# Redesigning a minibinder against a HIT domain-containing protein

Our target was a HIT domain-containing protein from Bacillota.

Target sequence: MKNEVKLVNFNNISYLREGSNKQKKCYKILTKTNIFNILKDYMPILVGTIPLNIDIESSDLDIVCQVDDFEIFENTLFDNFSKYKYFRIEHKEKNITVCNFIVESMEIEIYASNEQSHKTNGYRHMIIEYKLLNLYGEKFRESIIELKKEGIKTEPAFAKLLNLNGNPYEELLKCEGYLLDKTY

Starting minibinder: GEEAERRLRELVERVRTDPDVDEAEVLRELAELFGLDAPAGPASNVPAFHEGVRAIRENAGLSPEERERLVEALRDLMFEFNMRALRERAAQ

This is the structural model for those sequences.
Amino acid sequence: MKNEVKLVNFNNISYLREGSNKQKKCYKILTKTNIFNILKDYMPILVGTIPLNIDIESSDLDIVCQVDDFEIFENTLFDNFSKYKYFRIEHKEKNITVCNFIVESMEIEIYASNEQSHKTNGYRHMIIEYKLLNLYGEKFRESIIELKKEGIKTEPAFAKLLNLNGNPYEELLKCEGYLLDKTY
Amino acid sequence: GEEAERRLRELVERVRTDPDVDEAEVLRELAELFGLDAPAGPASNVPAFHEGVRAIRENAGLSPEERERLVEALRDLMFEFNMRALRERAAQ
């Protein structure tokens, strides 16, 4: 019998149960708050550094959502999450809602737009970064974490280690074509 | 197997220790070692390392142990490229 390497399925949060201590703690928080069930009709995806195990002490939980009716969505956010510390909803533009609150010292941010969640730059960056971490191994991962501890943001840290010139956020997206993987 | 690993380790050492190393030449030597197309112009090293890892893992003539050693040597090469770029930026 052969063991096959399985890729993480980022369409749900179940992978957090078997992950690092931080990921297991985040799984408990997300389950306790019931966020993914409450927001199930808005294509919620957990993105950012915690899914990738490149988080630092100050890292938060980032969730992207797809929304058509922002008034209904914001009412849902208020009805379910306004009980948490530092709850706020901000309108960045007419088609962007950002919601923040804190649970057990973990900052949670929900970012909602018209885009399908898997087409957002946040999701695309995460998938590219995931593939790069798998490609280049543990020394690369450790170097990313050290740069982030020095205050460098995630995408700039990847661009720095890969010697990419220009806007890190745009240059990393160009890597999608090189990172061919089997389906998730 | 052993010859490919030795050549990779020589490339690793050259990138780590030679301040005048021509990175484009190292990438061409890497491409030659695995029968890949050389990268065109000034470009990221991501495609070359990605294709190198693929070539190693798809090589049925290598044992699983040989594949793992070659992948680790290739990752060490990539690490040395990254450290070189960081040292050069810090010196400016």

Every structure and binding effect here was predicted by computation, and none was measured in an experiment.

## N82K and R89Q

We began in binder helix 4, where Asn82 hydrogen-bonded to the backbone of target Leu161, and Arg89 to target Asn163 and the Lys160 backbone. The N82K, R89Q variant was predicted to bind less tightly than the running best, our starting design, and had no reliable pose. Lost hydrogen bonds may explain that, though either swap could be responsible.

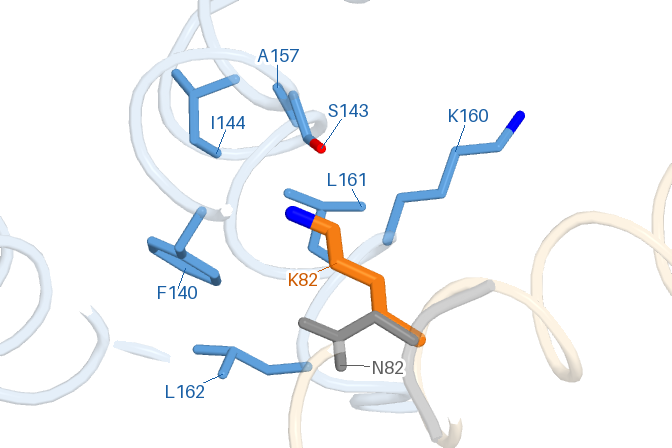
N82K laid onto the earlier pose, with the old side chain gray, the new one orange, and target residues including Phe140, Lys160 and Leu161 blue. Throughout, dashed lines are the polar contacts of just the one model drawn; the discussion ignores those that don't recur across predictions.

## V46I and A55R

In binder helix 3, Val46 nestled against target Leu132, Tyr136 and Leu162, while Ala55 had no lasting contact. With V46I and A55R in the sequence, predicted affinity was higher, and both were carried forward.

Ile46 kept the leucines but left Tyr136, and Arg55 found no steady partner. Binder Phe49 gained target Leu135, while binder Leu86 lost target Leu161. A larger aliphatic side chain plausibly fitted this greasy patch better, although the swaps weren't separated.

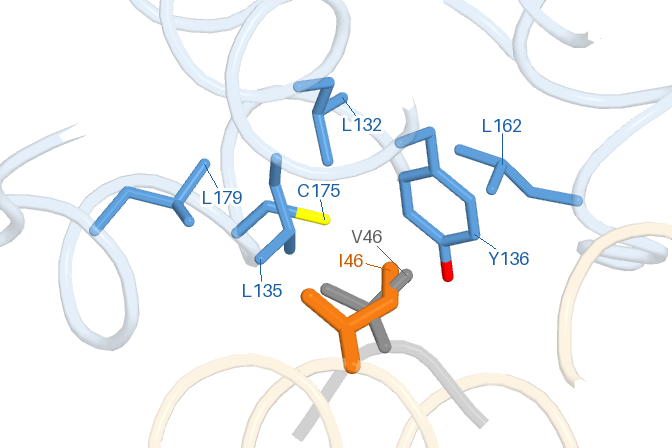
V46I among target residues including Leu132, Tyr136 and Leu162.

## F49R and F79E

Next, two binder rings became charges. Phe49 had rested on target Leu135 and Tyr136, and Phe79, in helix 4, on target Lys139 and Phe140. For this binder, the pair was predicted to hinder binding severely, and it was dropped. No dependable pose emerged, perhaps because charged groups are costly to bury against nonpolar surfaces.

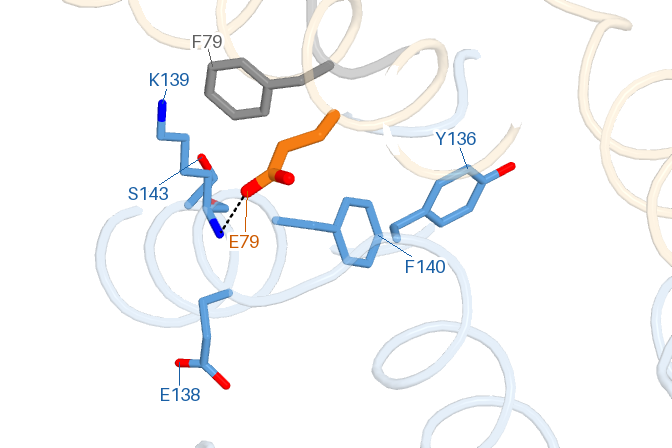
F79E near target residues including Lys139 and Phe140.

## I46V and R57I

Both swaps fell in binder helix 3, where Ile46 touched target Leu132 and Leu162, and Arg57 lay against target Tyr184. The modelled complex was far weaker than the running best, with no trustworthy geometry. Returning to valine may have loosened the hydrophobic fit, but losing the arginine could also have mattered.

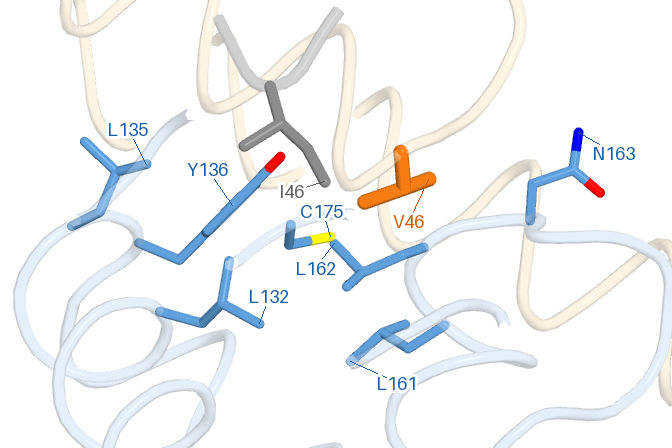
I46V laid onto the earlier pose, near target Leu132, Tyr136 and Leu162.

## I46V and D76E

Here the same shortening of binder Ile46 came with a lengthening of Asp76, the helix 4 residue salt-bridged to target Lys139. With both in place, predicted affinity was far lower and the pose uncertain, so Ile46 stayed. Two setbacks sharing I46V cast suspicion on valine, though glutamate's extra reach might also have disturbed the bridge.

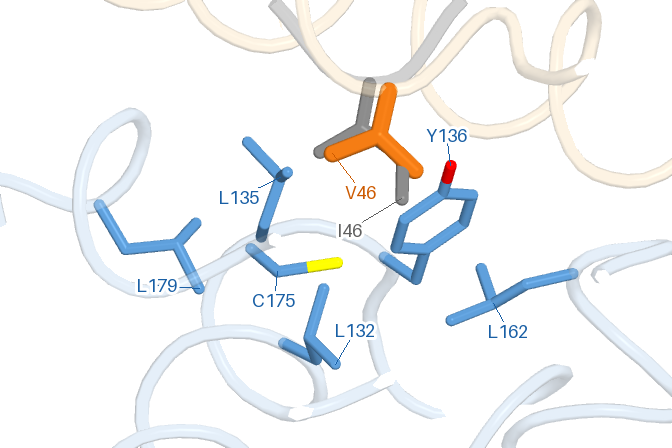
I46V with target residues including Leu132, Leu162 and Cys175.

## E58Q and R75A

Binder Glu58, in helix 3, only grazed target Asn3. Binder Arg75, in helix 4, hydrogen-bonded to the target backbone at Asn134 and Leu135 and leaned on Tyr136 and Gly137. These swaps were predicted to hinder binding greatly, and the binder could not be placed with confidence. Alanine cannot make side-chain hydrogen bonds, so R75A seemed the likelier cause.

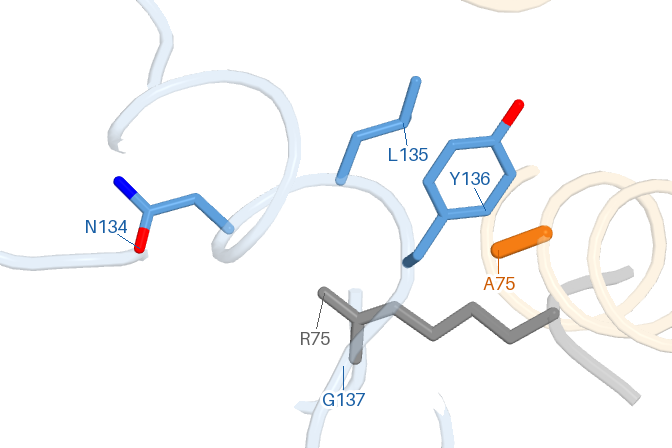
R75A beside target Asn134, Leu135, Tyr136 and Gly137.

## N82R

Now came a single swap at binder Asn82, which sat against target Leu161 in the running best. The N82R variant was predicted to bind far less tightly, with no settled pose. Together with the earlier lysine, this suggested that a long, positive side chain suited this largely hydrophobic spot poorly.

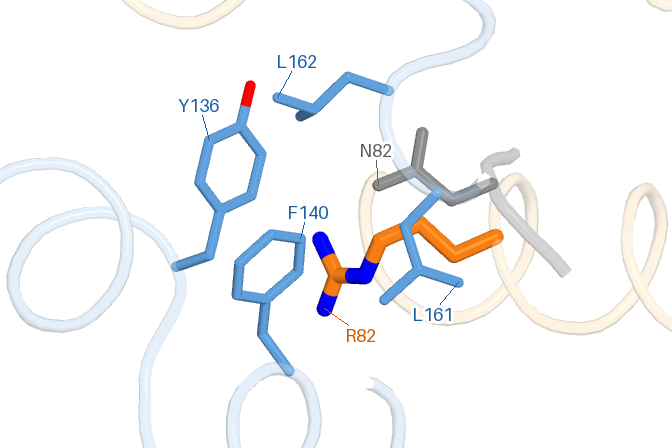
N82R with target Tyr136, Phe140, Leu161 and Leu162.

## A48G and F79Q

Binder Ala48, in helix 3, had no regular partner, whereas Phe79 covered target Lys139 and Phe140. Once A48G and F79Q were in, computed affinity fell steeply, and no clear pose remained. Losing the ring may have removed useful packing, and flexible glycine may have destabilized its helix.

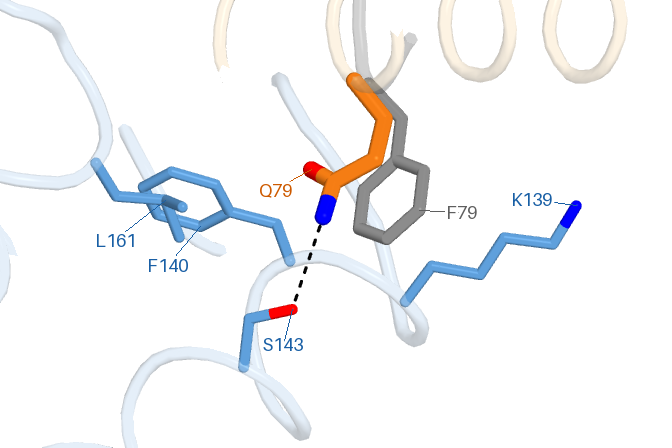
F79Q near target Lys139, Phe140, Ser143 and Leu161.

## L86A

Farther along binder helix 4, Leu86 lay against target Lys160. Trimming it to alanine was predicted to hinder binding, so leucine stayed. Ala86 made no persistent contact with the target. Lysine offers a hydrocarbon stem as well as a charge, and alanine was probably too short to reach it.

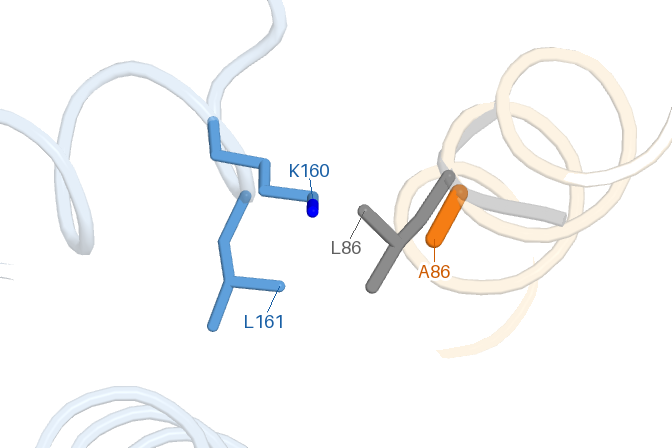
L86A beside target Lys160 and Leu161.

## F49L and D76Q

This design changed binder Phe49, which touched target Leu135 and Tyr136, and binder Asp76, the salt-bridge partner of target Lys139. The modelled complex held together less tightly than the running best.

Leu49 kept both contacts, and binder Ile46 gained target Tyr136, but Gln76 only brushed Lys139. The missing salt bridge was the more apparent explanation, although D76Q was never tried alone.

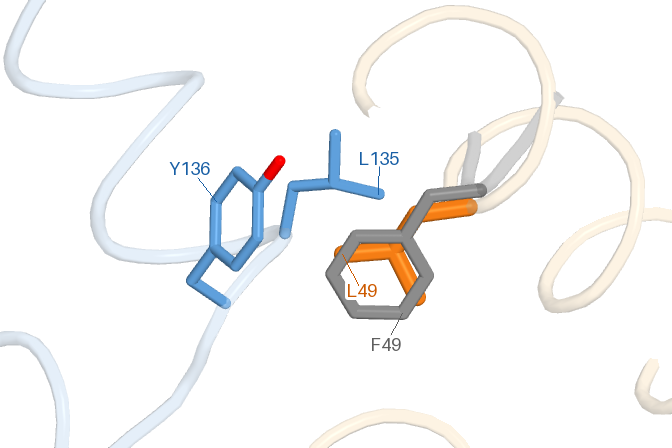
F49L against target Leu135 and Tyr136.

## N82F

Back at binder Asn82, beside target Leu161, the amide gave way to an aromatic ring. With N82F in the sequence, predicted affinity was higher, making this the running best.

Phe82 reached target Tyr136, Phe140, Leu161 and Leu162, and binder Leu86 regained target Leu161. The ring probably filled a hydrophobic hollow without the cost of burying a charge.

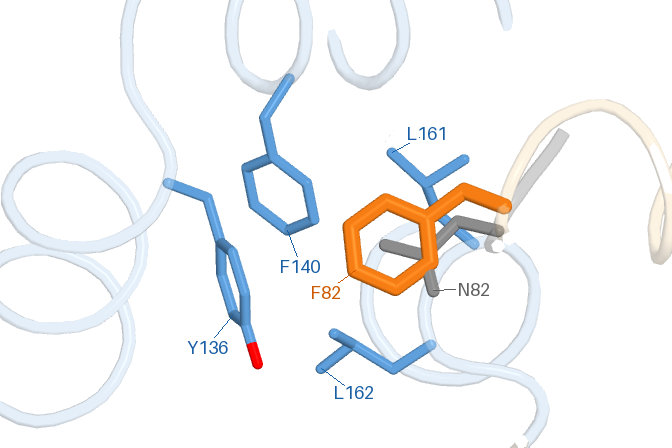
N82F among target Tyr136, Phe140, Leu161 and Leu162.

## P47I and F82Q

Binder Pro47, in helix 3, touched target Tyr178, and the new Phe82 occupied that hydrophobic hollow. For this binder, P47I with F82Q was predicted to help binding, and both were kept.

Ile47 still touched Tyr178, Gln82 retained only target Phe140 and Leu161, and binder His50 lost target Leu180. Those contacts didn't explain the gain. Replacing proline may have benefited the helix, so we couldn't conclude that glutamine itself beat phenylalanine.

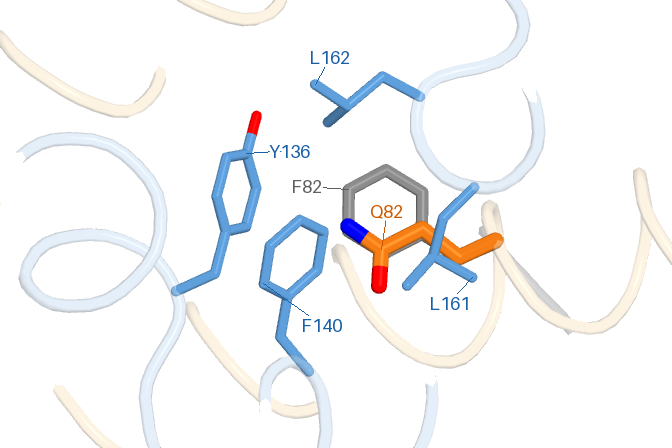
F82Q with target Tyr136, Phe140, Leu161 and Leu162.

## R57M and E68K

These swaps faced the target's amino terminus: binder Arg57 now skimmed target Glu4, and binder Glu68, in helix 4, touched target Lys2. The variant was predicted to bind less tightly than the running best.

Met57 met target Asn3 and Tyr184, but Lys68 had no stable contact. Reversing a charge near Lys2 may have cost more than methionine's packing returned.

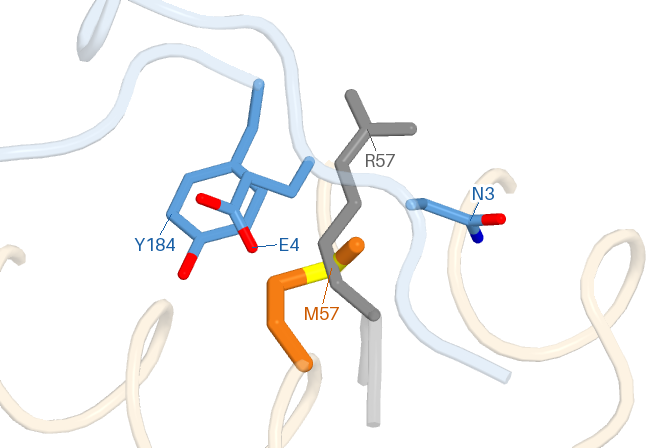
R57M near target Asn3, Glu4 and Tyr184.

## A4V and G52A

Neither binder Ala4, in helix 1, nor Gly52, in helix 3, consistently touched the target. Once A4V and G52A were in, expected affinity was higher, and both went forward.

The new residues also lacked steady contacts. Elsewhere, binder Arg57 gained a backbone hydrogen bond with target Asn3, and binder Arg54 approached the like-charged target Lys182. These mixed changes offered no clear explanation, though alanine may have steadied helix 3.

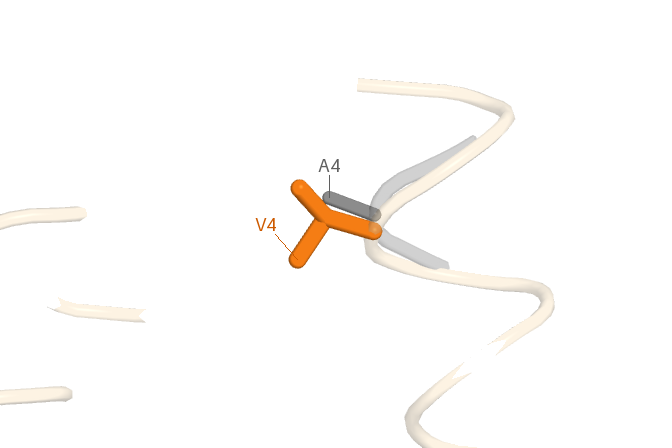
A4V in the binder, with no target residue close enough to draw.

## R75Q, M83Q and R84K

All three sat in binder helix 4. Arg75 gripped the target from Asn134 to Gly137, Met83 grazed target Ser143 and Leu161, and Arg84 had no steady partner. The variant was predicted to bind about as tightly as the running best, which stayed.

Gln75 kept the hydrogen bond to the target's Leu135 backbone and the packing against Tyr136, perhaps the essential part of arginine's job. Gln83 just brushed Ser143, Lys84 stayed free, and the recent contacts of binder Arg54 and Arg57 disappeared.

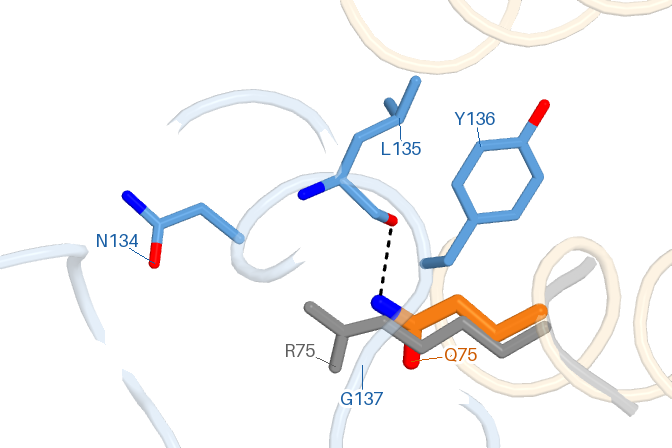
R75Q beside target Asn134, Leu135, Tyr136 and Gly137.

## M83Q

What about M83Q alone, where the binder's methionine lightly touched target Ser143 and Leu161? Predicted affinity was essentially unchanged, and the swap wasn't kept. Gln83 retained only the glancing Ser143 contact, and the same Arg54 and Arg57 contacts vanished. This position apparently contributed little.

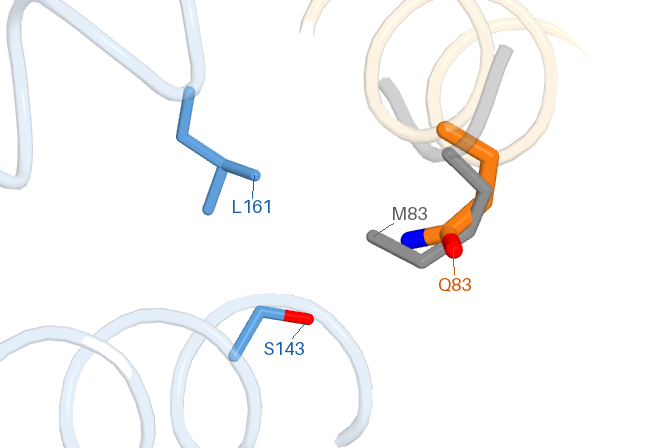
M83Q near target Ser143 and Leu161.

## R84K

Binder Arg84, with no lasting target contact, was also swapped alone. R84K was predicted to be binding-neutral, and arginine stayed. Lysine likewise found no partner. Binder Arg57 again lost its hydrogen bond with target Asn3, suggesting that this bond mattered little.

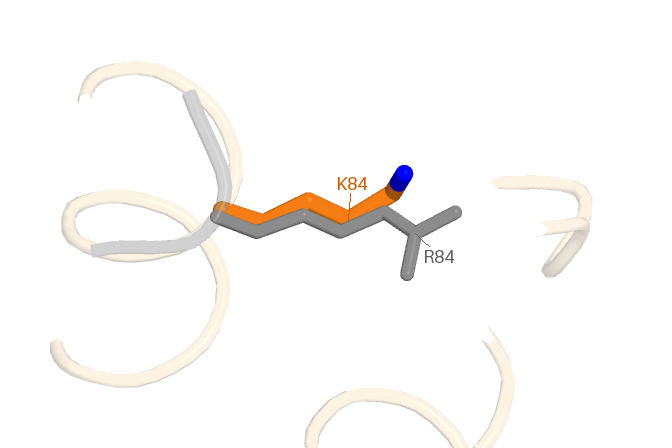
R84K in the binder, with no target residue near enough to show.

## N45R, F49T and R75Q

In binder helix 3, Asn45 had no steady contact and Phe49 lay on target Leu135 and Tyr136. Binder Arg75 still bonded to the target backbone at Asn134 and Leu135. The complex with all three swaps was predicted to be tighter than the running best, and they were kept.

Arg45 grazed target Tyr136, Thr49 preserved both of the ring's contacts, and Gln75 held the Leu135 backbone and touched Tyr136. Binder Arg57 lost its bond with target Asn3. Since R75Q had looked neutral in other company, N45R or F49T may have supplied the gain, but the contacts didn't show how.

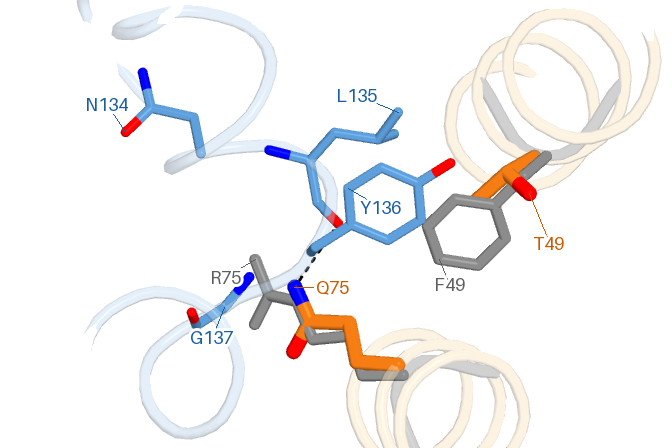
R75Q and F49T with target Asn134, Leu135, Tyr136 and Gly137.

## The accumulated swaps

That last design was the overall best, with predicted binding far better than at the start. It carried A4V, N45R, V46I, P47I, F49T, G52A, A55R, R75Q and N82Q.

Final minibinder: GEEVERRLRELVERVRTDPDVDEAEVLRELAELFGLDAPAGPASRIIATHEAVRRIRENAGLSPEERERLVEALQDLMFEFQMRALRERAAQ

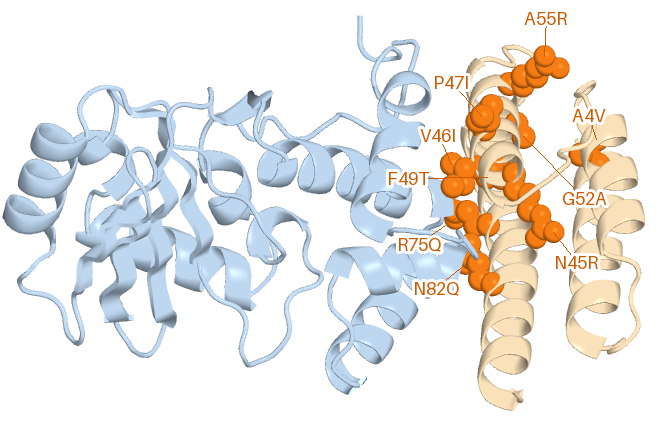
The whole final complex, with the target pale blue, the binder pale orange, and side chains that differ from the start as orange spheres.

So what did this target want? The predictions favored nonpolar packing from binder helices 3 and 4, supported by polar anchors. On helix 3, that meant isoleucine at 46, finally lying against target Leu164 and Cys175, and at 47, against target Tyr178, though neither swap was isolated. Position 49 covered target Leu135 and Tyr136 without needing a ring, since threonine served. Binder His50 and Val53 also met Leu135 but were never varied.

On helix 4, the predictions favored a hydrogen-bond donor at 75, arginine or glutamine, for the target's Leu135 backbone. They favored keeping binder Asp76 and Phe79 against target Lys139, although that evidence came from paired swaps. Single swaps spoke more clearly: position 86 benefited from leucine's reach toward target Lys160, and position 82 preferred phenylalanine to asparagine, and asparagine to arginine. Uncharged glutamine also served at 82 alongside Ile47.

The clearest things to avoid, by these predictions, were positive charge at binder position 82 and trimming Leu86 to alanine. With less certainty about the individual swaps, they also disfavored valine at 46, arginine at 49, alanine at 75, replacing Asp76, and polar side chains at 79.